A threonine near the end of a helix, flanked by two glutamates and followed by a threonine-bearing loop, marked the middle of the site on the target, a DUF2470 domain-containing protein from a Candidatus Kaiserbacteria bacterium. The binder was a 121-residue nanobody, numbered here sequentially along its chain. All structures were computed, and each outcome came from comparing predicted interfaces, with nothing measured.

Target sequence: MEKAVLYKVKPGQWNTWKEWCTEINTTLREEAILTLEEEQVLHELALGFSLGDDQYVIGFMQGECLPANTAHEINQKHRNMREQCLEKIDYAETLYNIQR

Starting nanobody: QVQLVETGGGLVQPGGSLRLSCAASGFDFDESMMGWARQVPGKGLEWVSYIFQSGRIYYQDSVKGRFTISRDNAKSTVYLQMNSLKPEDTAVYYCATYGYDSTTRTPYGSWGQGTQVTVSS

Structure prediction before any mutation:
């Protein structure tokens, strides 16, 4: 199954959020992959875009998407960064899903 | 083409100092994270220090208080001042970058070819 969430970036938090994403993709990448295995997430990504002066994020996950283990520091930091930087807007509806 | 060229490595006695430099070209240096990783003999690659475009800095615990990272955006250069060097700091040190390309809207990363630091009596 897949889940997608739309977020609006809180004022002044776009660079803070991107720096966190950089850490996920670089210095924390191996730890992040281990948490995905534990949560049975096959694919996770975050997409960003701007509309006018505002920034938005789409968070996407595919797999069983089991709950994150909150004992892991990376999961605690990820939640704290989402709460600091992002405002959840809505869940996306799946319109089609084709995989090769 | 992204290029990262490290200089400043060499042989130094324990307690000594070295300053590494990394000259960067081919990307938007001001909008990129810059950092240093090292390959210790017989071990994997590990992050030593990195500095974001915002000025936020990370240091590995083993180097805190001894190493200082800095960047000069006018010269597109990142530095690592290494003081109180220990034999366990012996490694190949790599300059690294990570950024977001606004034209392609994709992330990019690259590594330099490395500079040897040897701390030995």
């Amino acid at each position: 199954m897949e889940k997608a969430v739309l977020y609006k970036v809180k004022p002044g938090q776009w660079n803070t959020w991107k720096e966190w994403c950089t850490e996920i993709n670089t210095t924390l990448r191996e730890e992040a992959i281990l948490t995905l295995e534990e949560e049975q997430v096959l694919h996770e990504l975050a997409l960003g875009f701007s509309l006018g002066d505002d920034q938005y994020v789409i968070g996407f996950m595919q797999g069983e998407c089991l709950p994150a283990n909150t004992a892991h520091e990376i999961n605690q930091k990820h939640r704290n960064m989402r709460e600091q930087c992002l405002e959840k807007i809505d869940y996306a509806e799946t319109l089609y899903n084709i995989q090769r | 083409q992204v290029q990262l060229v490290e200089t400043g490595g060499g042989l130094v006695q324990p307690g000594g100092s070295l300053r590494l430099s990394c000259a960067a070209s081919g990307f938007d240096f001001d909008e990129s994270m810059m950092g240093w990783a090292r390959q210790v003999p017989g071990k994997g690659l590990e992050w030593v220090s990195y500095i974001f475009q915002s000025g936020r800095i990370y240091y590995q615990d083993s180097v805190k208080g001894r190493f200082t990272i800095s960047r000069d955006n006018a010269k597109s250069t990142v530095y690592l001042q290494m003081n109180s060097l220990k034999p366990e700091d012996t490694a190949v040190y790599y300059c690294a970058t990570y950024g977001y390309d606004s034209t392609t809207r994709t992330p990019y990363g690259s590594w330099g070819q490395g500079t040897q630091v040897t701390v030995s009596s």

That central threonine was T22, on a helical stretch with K18, E19, E23 and N25, just before loop residues T26 and T27. The nanobody's M33, F52, Y98 and Y100 surrounded it. Its S54 and R56 faced the glutamates, while W47 and Y50 lay against T27.

The first trial, M33F in CDR1, was predicted to be very helpful and became the current lead. Methionine had touched only the target's T22, whereas phenylalanine covered T22, T26 and T27, probably because a broad ring suits a cluster of threonine methyl groups. The binder's W47 also reached T26 and its Q53 hydrogen-bonded to T22, although Y50 lost its bonds to E23 and T27.

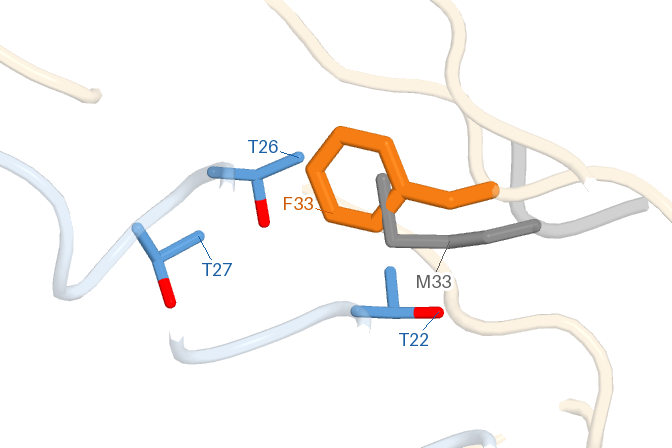
M33F beside T22, T26 and T27, with the old side chain gray, the new one orange and target residues blue. Each close-up shows one of several predicted models, with close polar atoms joined by dashes; the description keeps to bonds found in a majority of the models.

Y98H and G109L, both in CDR3, were together predicted to be helpful, and both entered the current lead. Histidine kept tyrosine's packing on the target's T22, N25 and T26 and hydrogen-bonded to T22 and N25, as a compact ring with polar nitrogens can. Leucine only grazed N25 and T26, where glycine had no lasting contact. The binder's Y100 lost its hydrogen bonds to K18 and T22. Neither mutation could be credited alone.

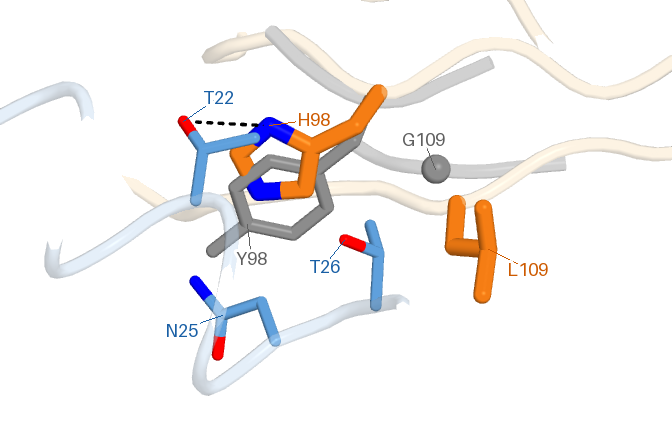
Y98H and G109L with target residues T22, N25 and T26.

Pairing F33L with F52L in CDR2 was predicted to be very harmful. The binder's F33 had covered the threonines and F52 had rested on E19, T22 and E23. With leucines, no reliable complex emerged, perhaps because they offered less flat surface.

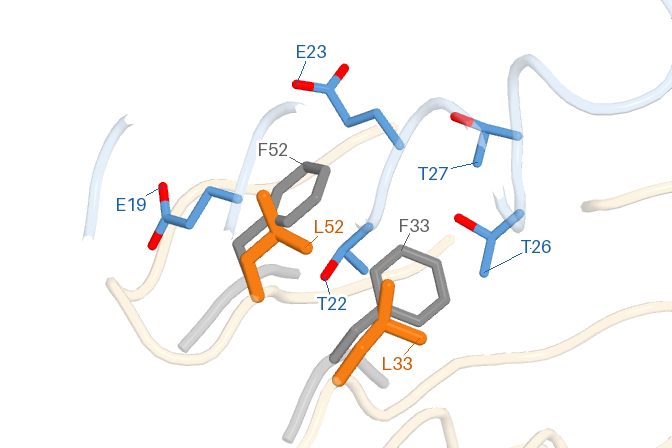
F52L and F33L with target residues E19, T22, E23, T26 and T27.

F33M with H98R was also predicted to do great harm. It removed both rings lying on the target's T22 and T26, and the binder's placement became uncertain. Restoring methionine undid the earlier gain, and arginine may have fitted histidine's niche poorly.

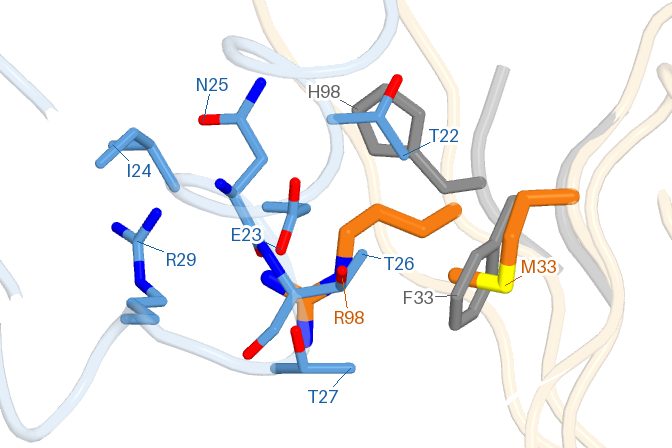
H98R and F33M, overlaid on the earlier pose, near target residues T22 to T27 and R29.

For S54N alone, in CDR2, the predicted effect was strongly harmful. Serine had hydrogen-bonded to the target's E19, and the variant found no dependable position. Asparagine can also donate hydrogen bonds, so the loss suggested a need for serine's short reach.

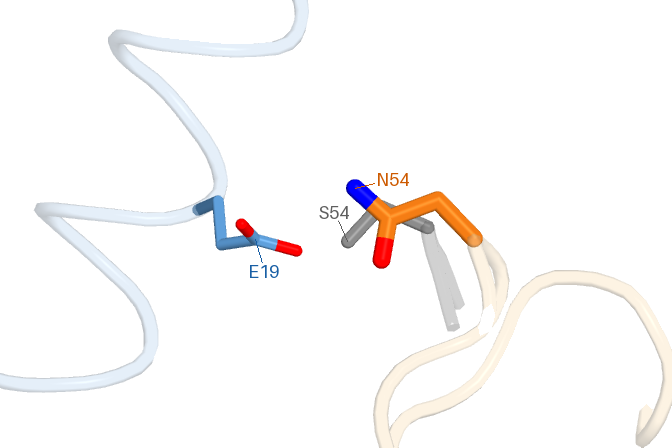
S54N, overlaid on the earlier pose, beside the target's E19.

L109K was predicted to be very harmful as well. Leucine had only brushed the target's N25 and T26, yet lysine left the complex ill-defined. Such faint contacts did not explain the result, though a new charge might have unsettled CDR3.

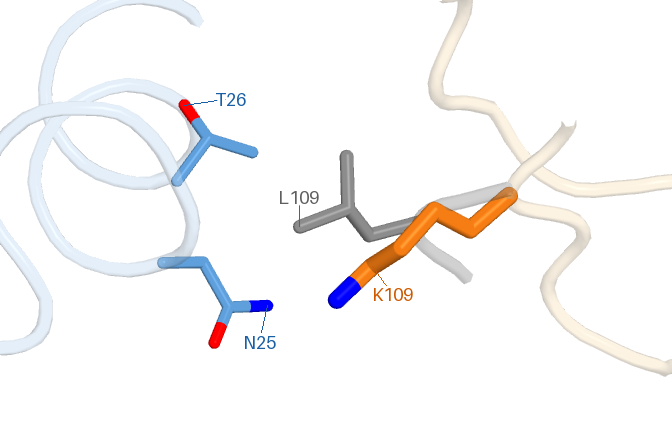
L109K near target residues N25 and T26.

The next trial combined S54N with L109I and was predicted to be severely harmful. It altered the bond donor at the target's E19 and the light touch on N25 and T26, and no convincing arrangement remained. S54N had done that by itself, so little was learned about isoleucine.

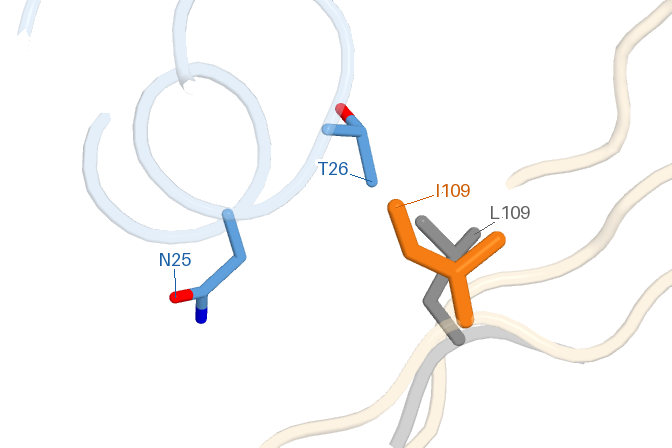
L109I, overlaid on the earlier pose, near target residues N25 and T26.

Y50F, S54K and R56Y, all in CDR2, were predicted to be highly harmful together. The binder's Y50 had leaned on T27, S54 had bonded to E19, and R56 had formed salt bridges with E19 and E23, despite sitting near the target's K77. The variant could not be placed reliably. Lysine at 54 apparently did not make up for the lost serine and arginine.

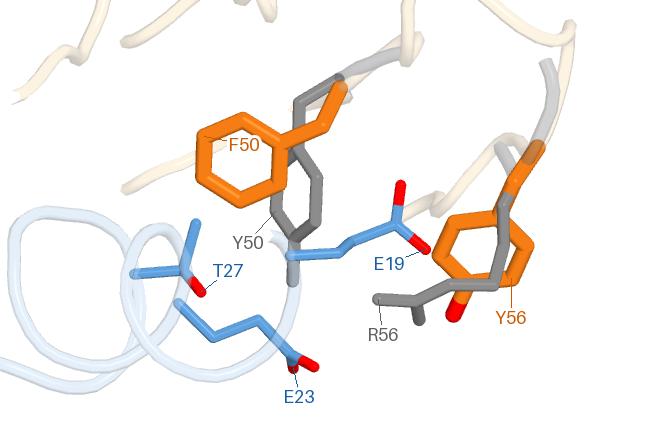
R56Y and Y50F, overlaid on the earlier pose, with target residues E19, E23 and T27.

On its own, Y100L in CDR3 was predicted to be very harmful. Tyrosine had lain against the target's K18, whereas leucine held no lasting contact, and the binder's H98 lost its hydrogen bond to T22. The ring probably supplied the reach to meet lysine's hydrocarbon stem.

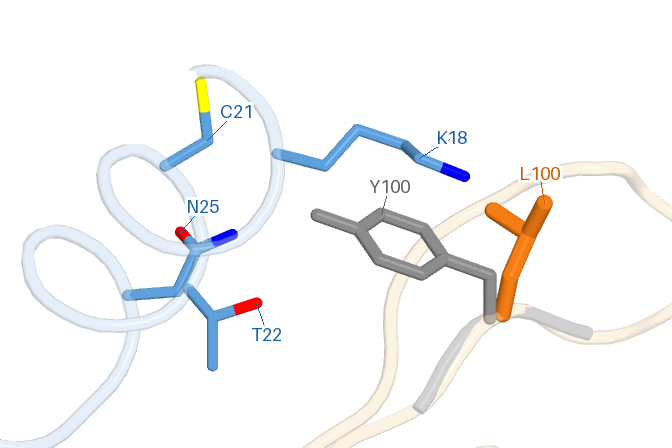
Y100L with target residues K18, C21, T22 and N25.

A large harmful effect was predicted for S54F with Y100K. Phenylalanine packed on the target's N15, K18 and E19, and the binder's backbone at 54 and 55 bonded to E19 in place of the serine hydroxyl. However, K100 left K18, possibly repelled by the like charge, while H98 came off T22 and W47 off T26. New contacts at the edge did not offset these losses.

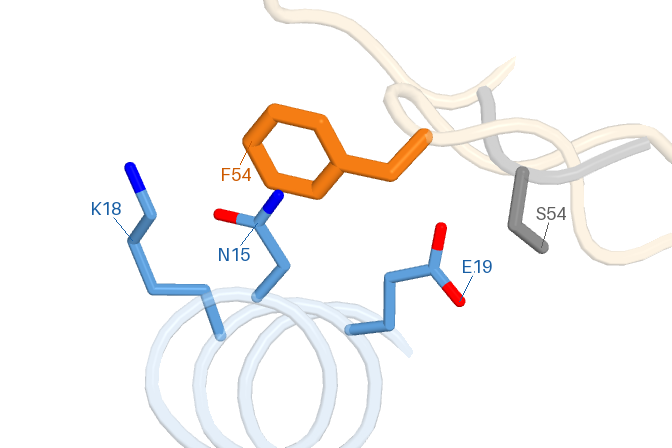
S54F with target residues N15, K18 and E19.

Y50T, H98K and Y100R were jointly predicted to be very harmful. Rings that had met the target's T27, T22 and K18 were all removed, and no trustworthy complex formed. Flexible positive chains near K18 may have been unfavorable, but the causes could not be separated.

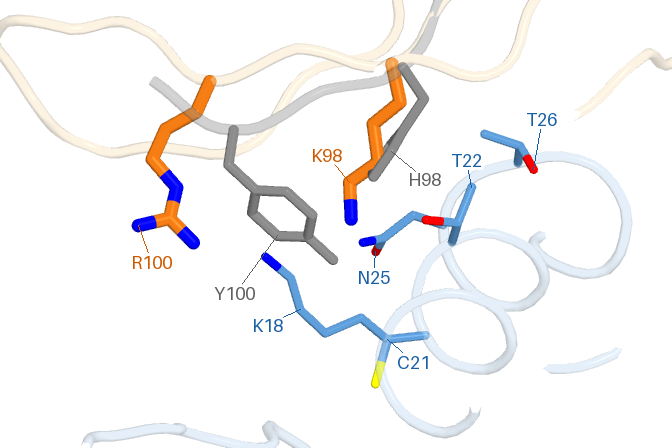
H98K and Y100R, overlaid on the earlier pose, with target residues K18, C21, T22, N25 and T26.

The prediction for F33Y, F52H and R56Q was likewise strongly harmful. Both phenylalanines around the target's T22 became more polar, and the charge pairing with E19 and E23 was removed. Any of these could have caused the uncertain placement that followed.

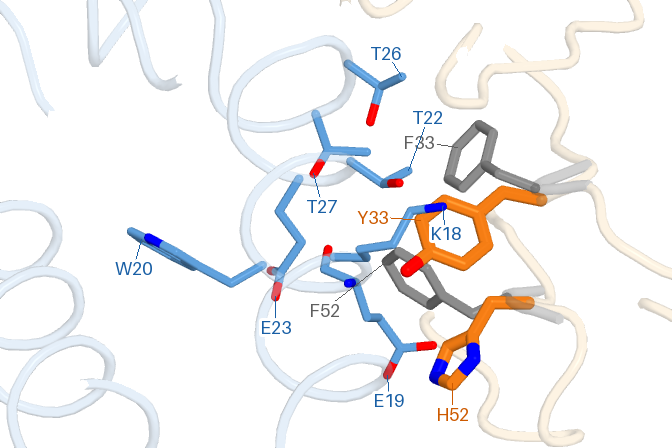
F33Y and F52H, overlaid on the earlier pose, with target residues K18 to W20, T22, E23, T26 and T27.

Y100L with L109Y was predicted to be very harmful. The ring on the target's K18 was gone again, and a tyrosine replacing the leucine near N25 and T26 did not compensate. Unlike Y100L alone, the pair gave no well-defined complex.

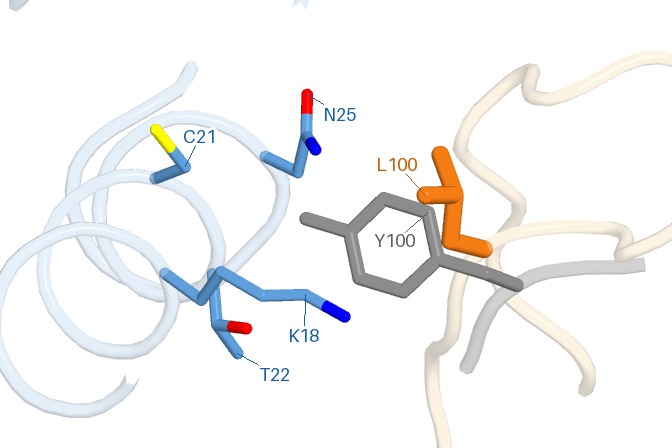
Y100L, overlaid on the earlier pose, with target residues K18, C21, T22 and N25.

Combining F33Y and R56N was predicted to be deeply harmful, with the binder's position left unresolved. Tyrosine brought a hydroxyl to the ring covering the threonines, and short, neutral asparagine could not form salt bridges with the target's glutamates. Either might have been responsible.

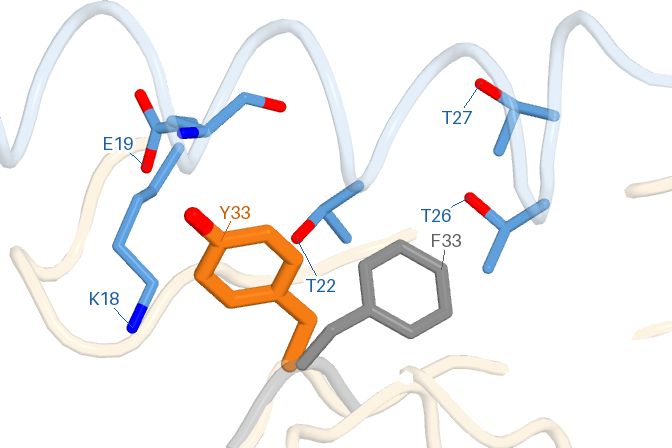
F33Y, overlaid on the earlier pose, with target residues K18, E19, T22, T26 and T27.

F33I together with Y100W was predicted to be very harmful. A branched chain replaced the ring over the target's threonines, and a bulkier ring replaced the one on K18. No credible complex resulted, and tryptophan's share in that remained unknown.

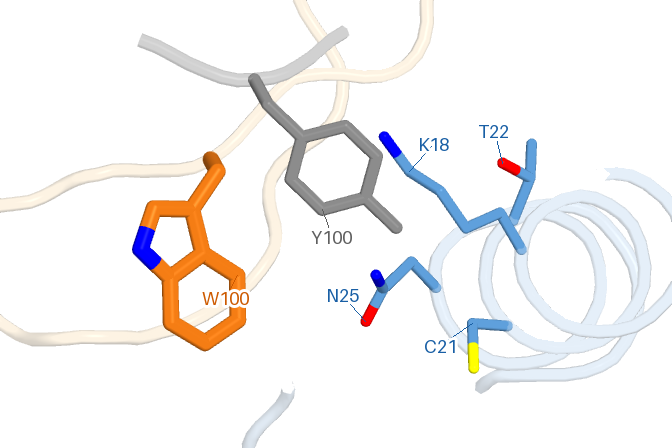
Y100W, overlaid on the earlier pose, with target residues K18, C21, T22 and N25.

Y50G, with T106S and Y108F in CDR3, was predicted to be helpful, and all three joined the current lead. Glycine gave up tyrosine's packing on the target's T27, but the binder's Y58 took it up. W47 gained a hydrogen bond to the T26 backbone, and the S54 backbone bonded to E19. Removing the ring may have let the surfaces settle closer. Positions 106 and 108 had no lasting target contact before or after, though indirect effects remained possible.

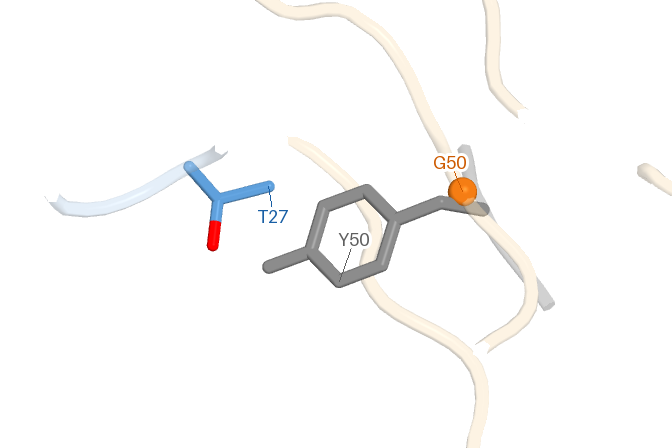
Y50G beside the target's T27.

H98R with P107A in CDR3 was predicted to be very harmful. Arginine retained the packing on the target's T22, N25 and T26 and the bond to N25, but not the bond to T22. Alanine lost proline's faint touch on N25. The binder's Y100, whose hydrogen bonds had returned in the current lead, lost its packing on K18 and its bonds to the K18 and T22 backbone. A longer side chain or a looser loop could have displaced it.

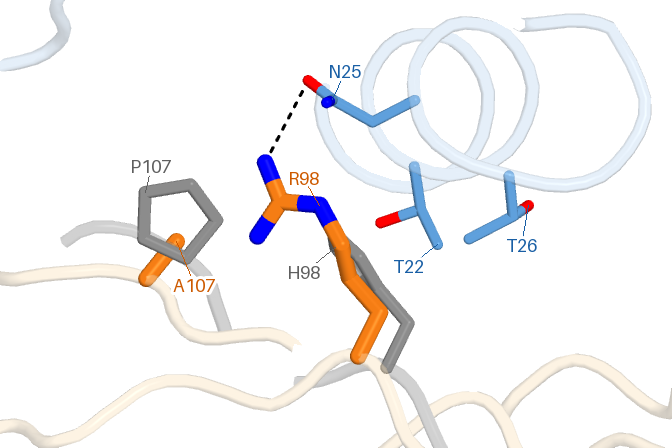
H98R and P107A with target residues T22, N25 and T26.

The best design overall carried M33F, Y50G, Y98H, T106S, Y108F and G109L. Its interface was confidently modelled and was predicted to be far better than the starting one.

Final nanobody: QVQLVETGGGLVQPGGSLRLSCAASGFDFDESFMGWARQVPGKGLEWVSGIFQSGRIYYQDSVKGRFTISRDNAKSTVYLQMNSLKPEDTAVYYCATHGYDSTTRSPFLSWGQGTQVTVSS

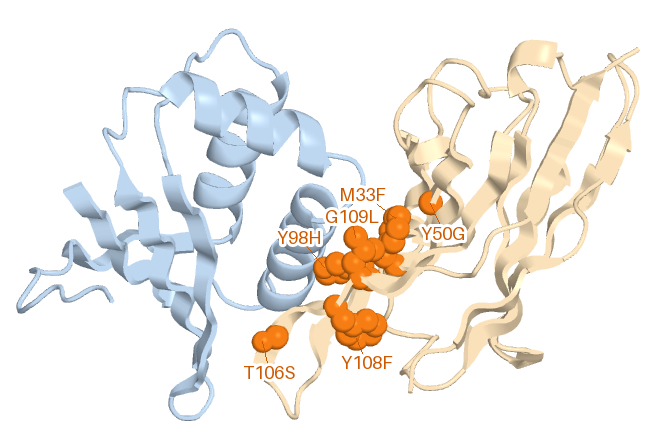
The final complex, with the target pale blue, the binder pale orange and side chains changed from the start as orange spheres.

On this target, the predictions favored surrounding T22 with rings: phenylalanine at binder position 33 reaching T26 and T27, phenylalanine at 52 along E19 and E23, histidine at 98 bonding to T22 and N25, and tyrosine at 100 against K18. Q53 added a hydrogen bond to T22. The glutamates were best met by a small hydroxyl at 54 and arginine at 56, and the loop by W47 and Y58, with glycine accepted at 50. The predictions disfavored asparagine at 54, leucine at 100 and lysine at 109, each tested alone. From combined mutations, they also argued against non-aromatic residues at 33, long positive chains at 98 or 100, and removing the charge at 56.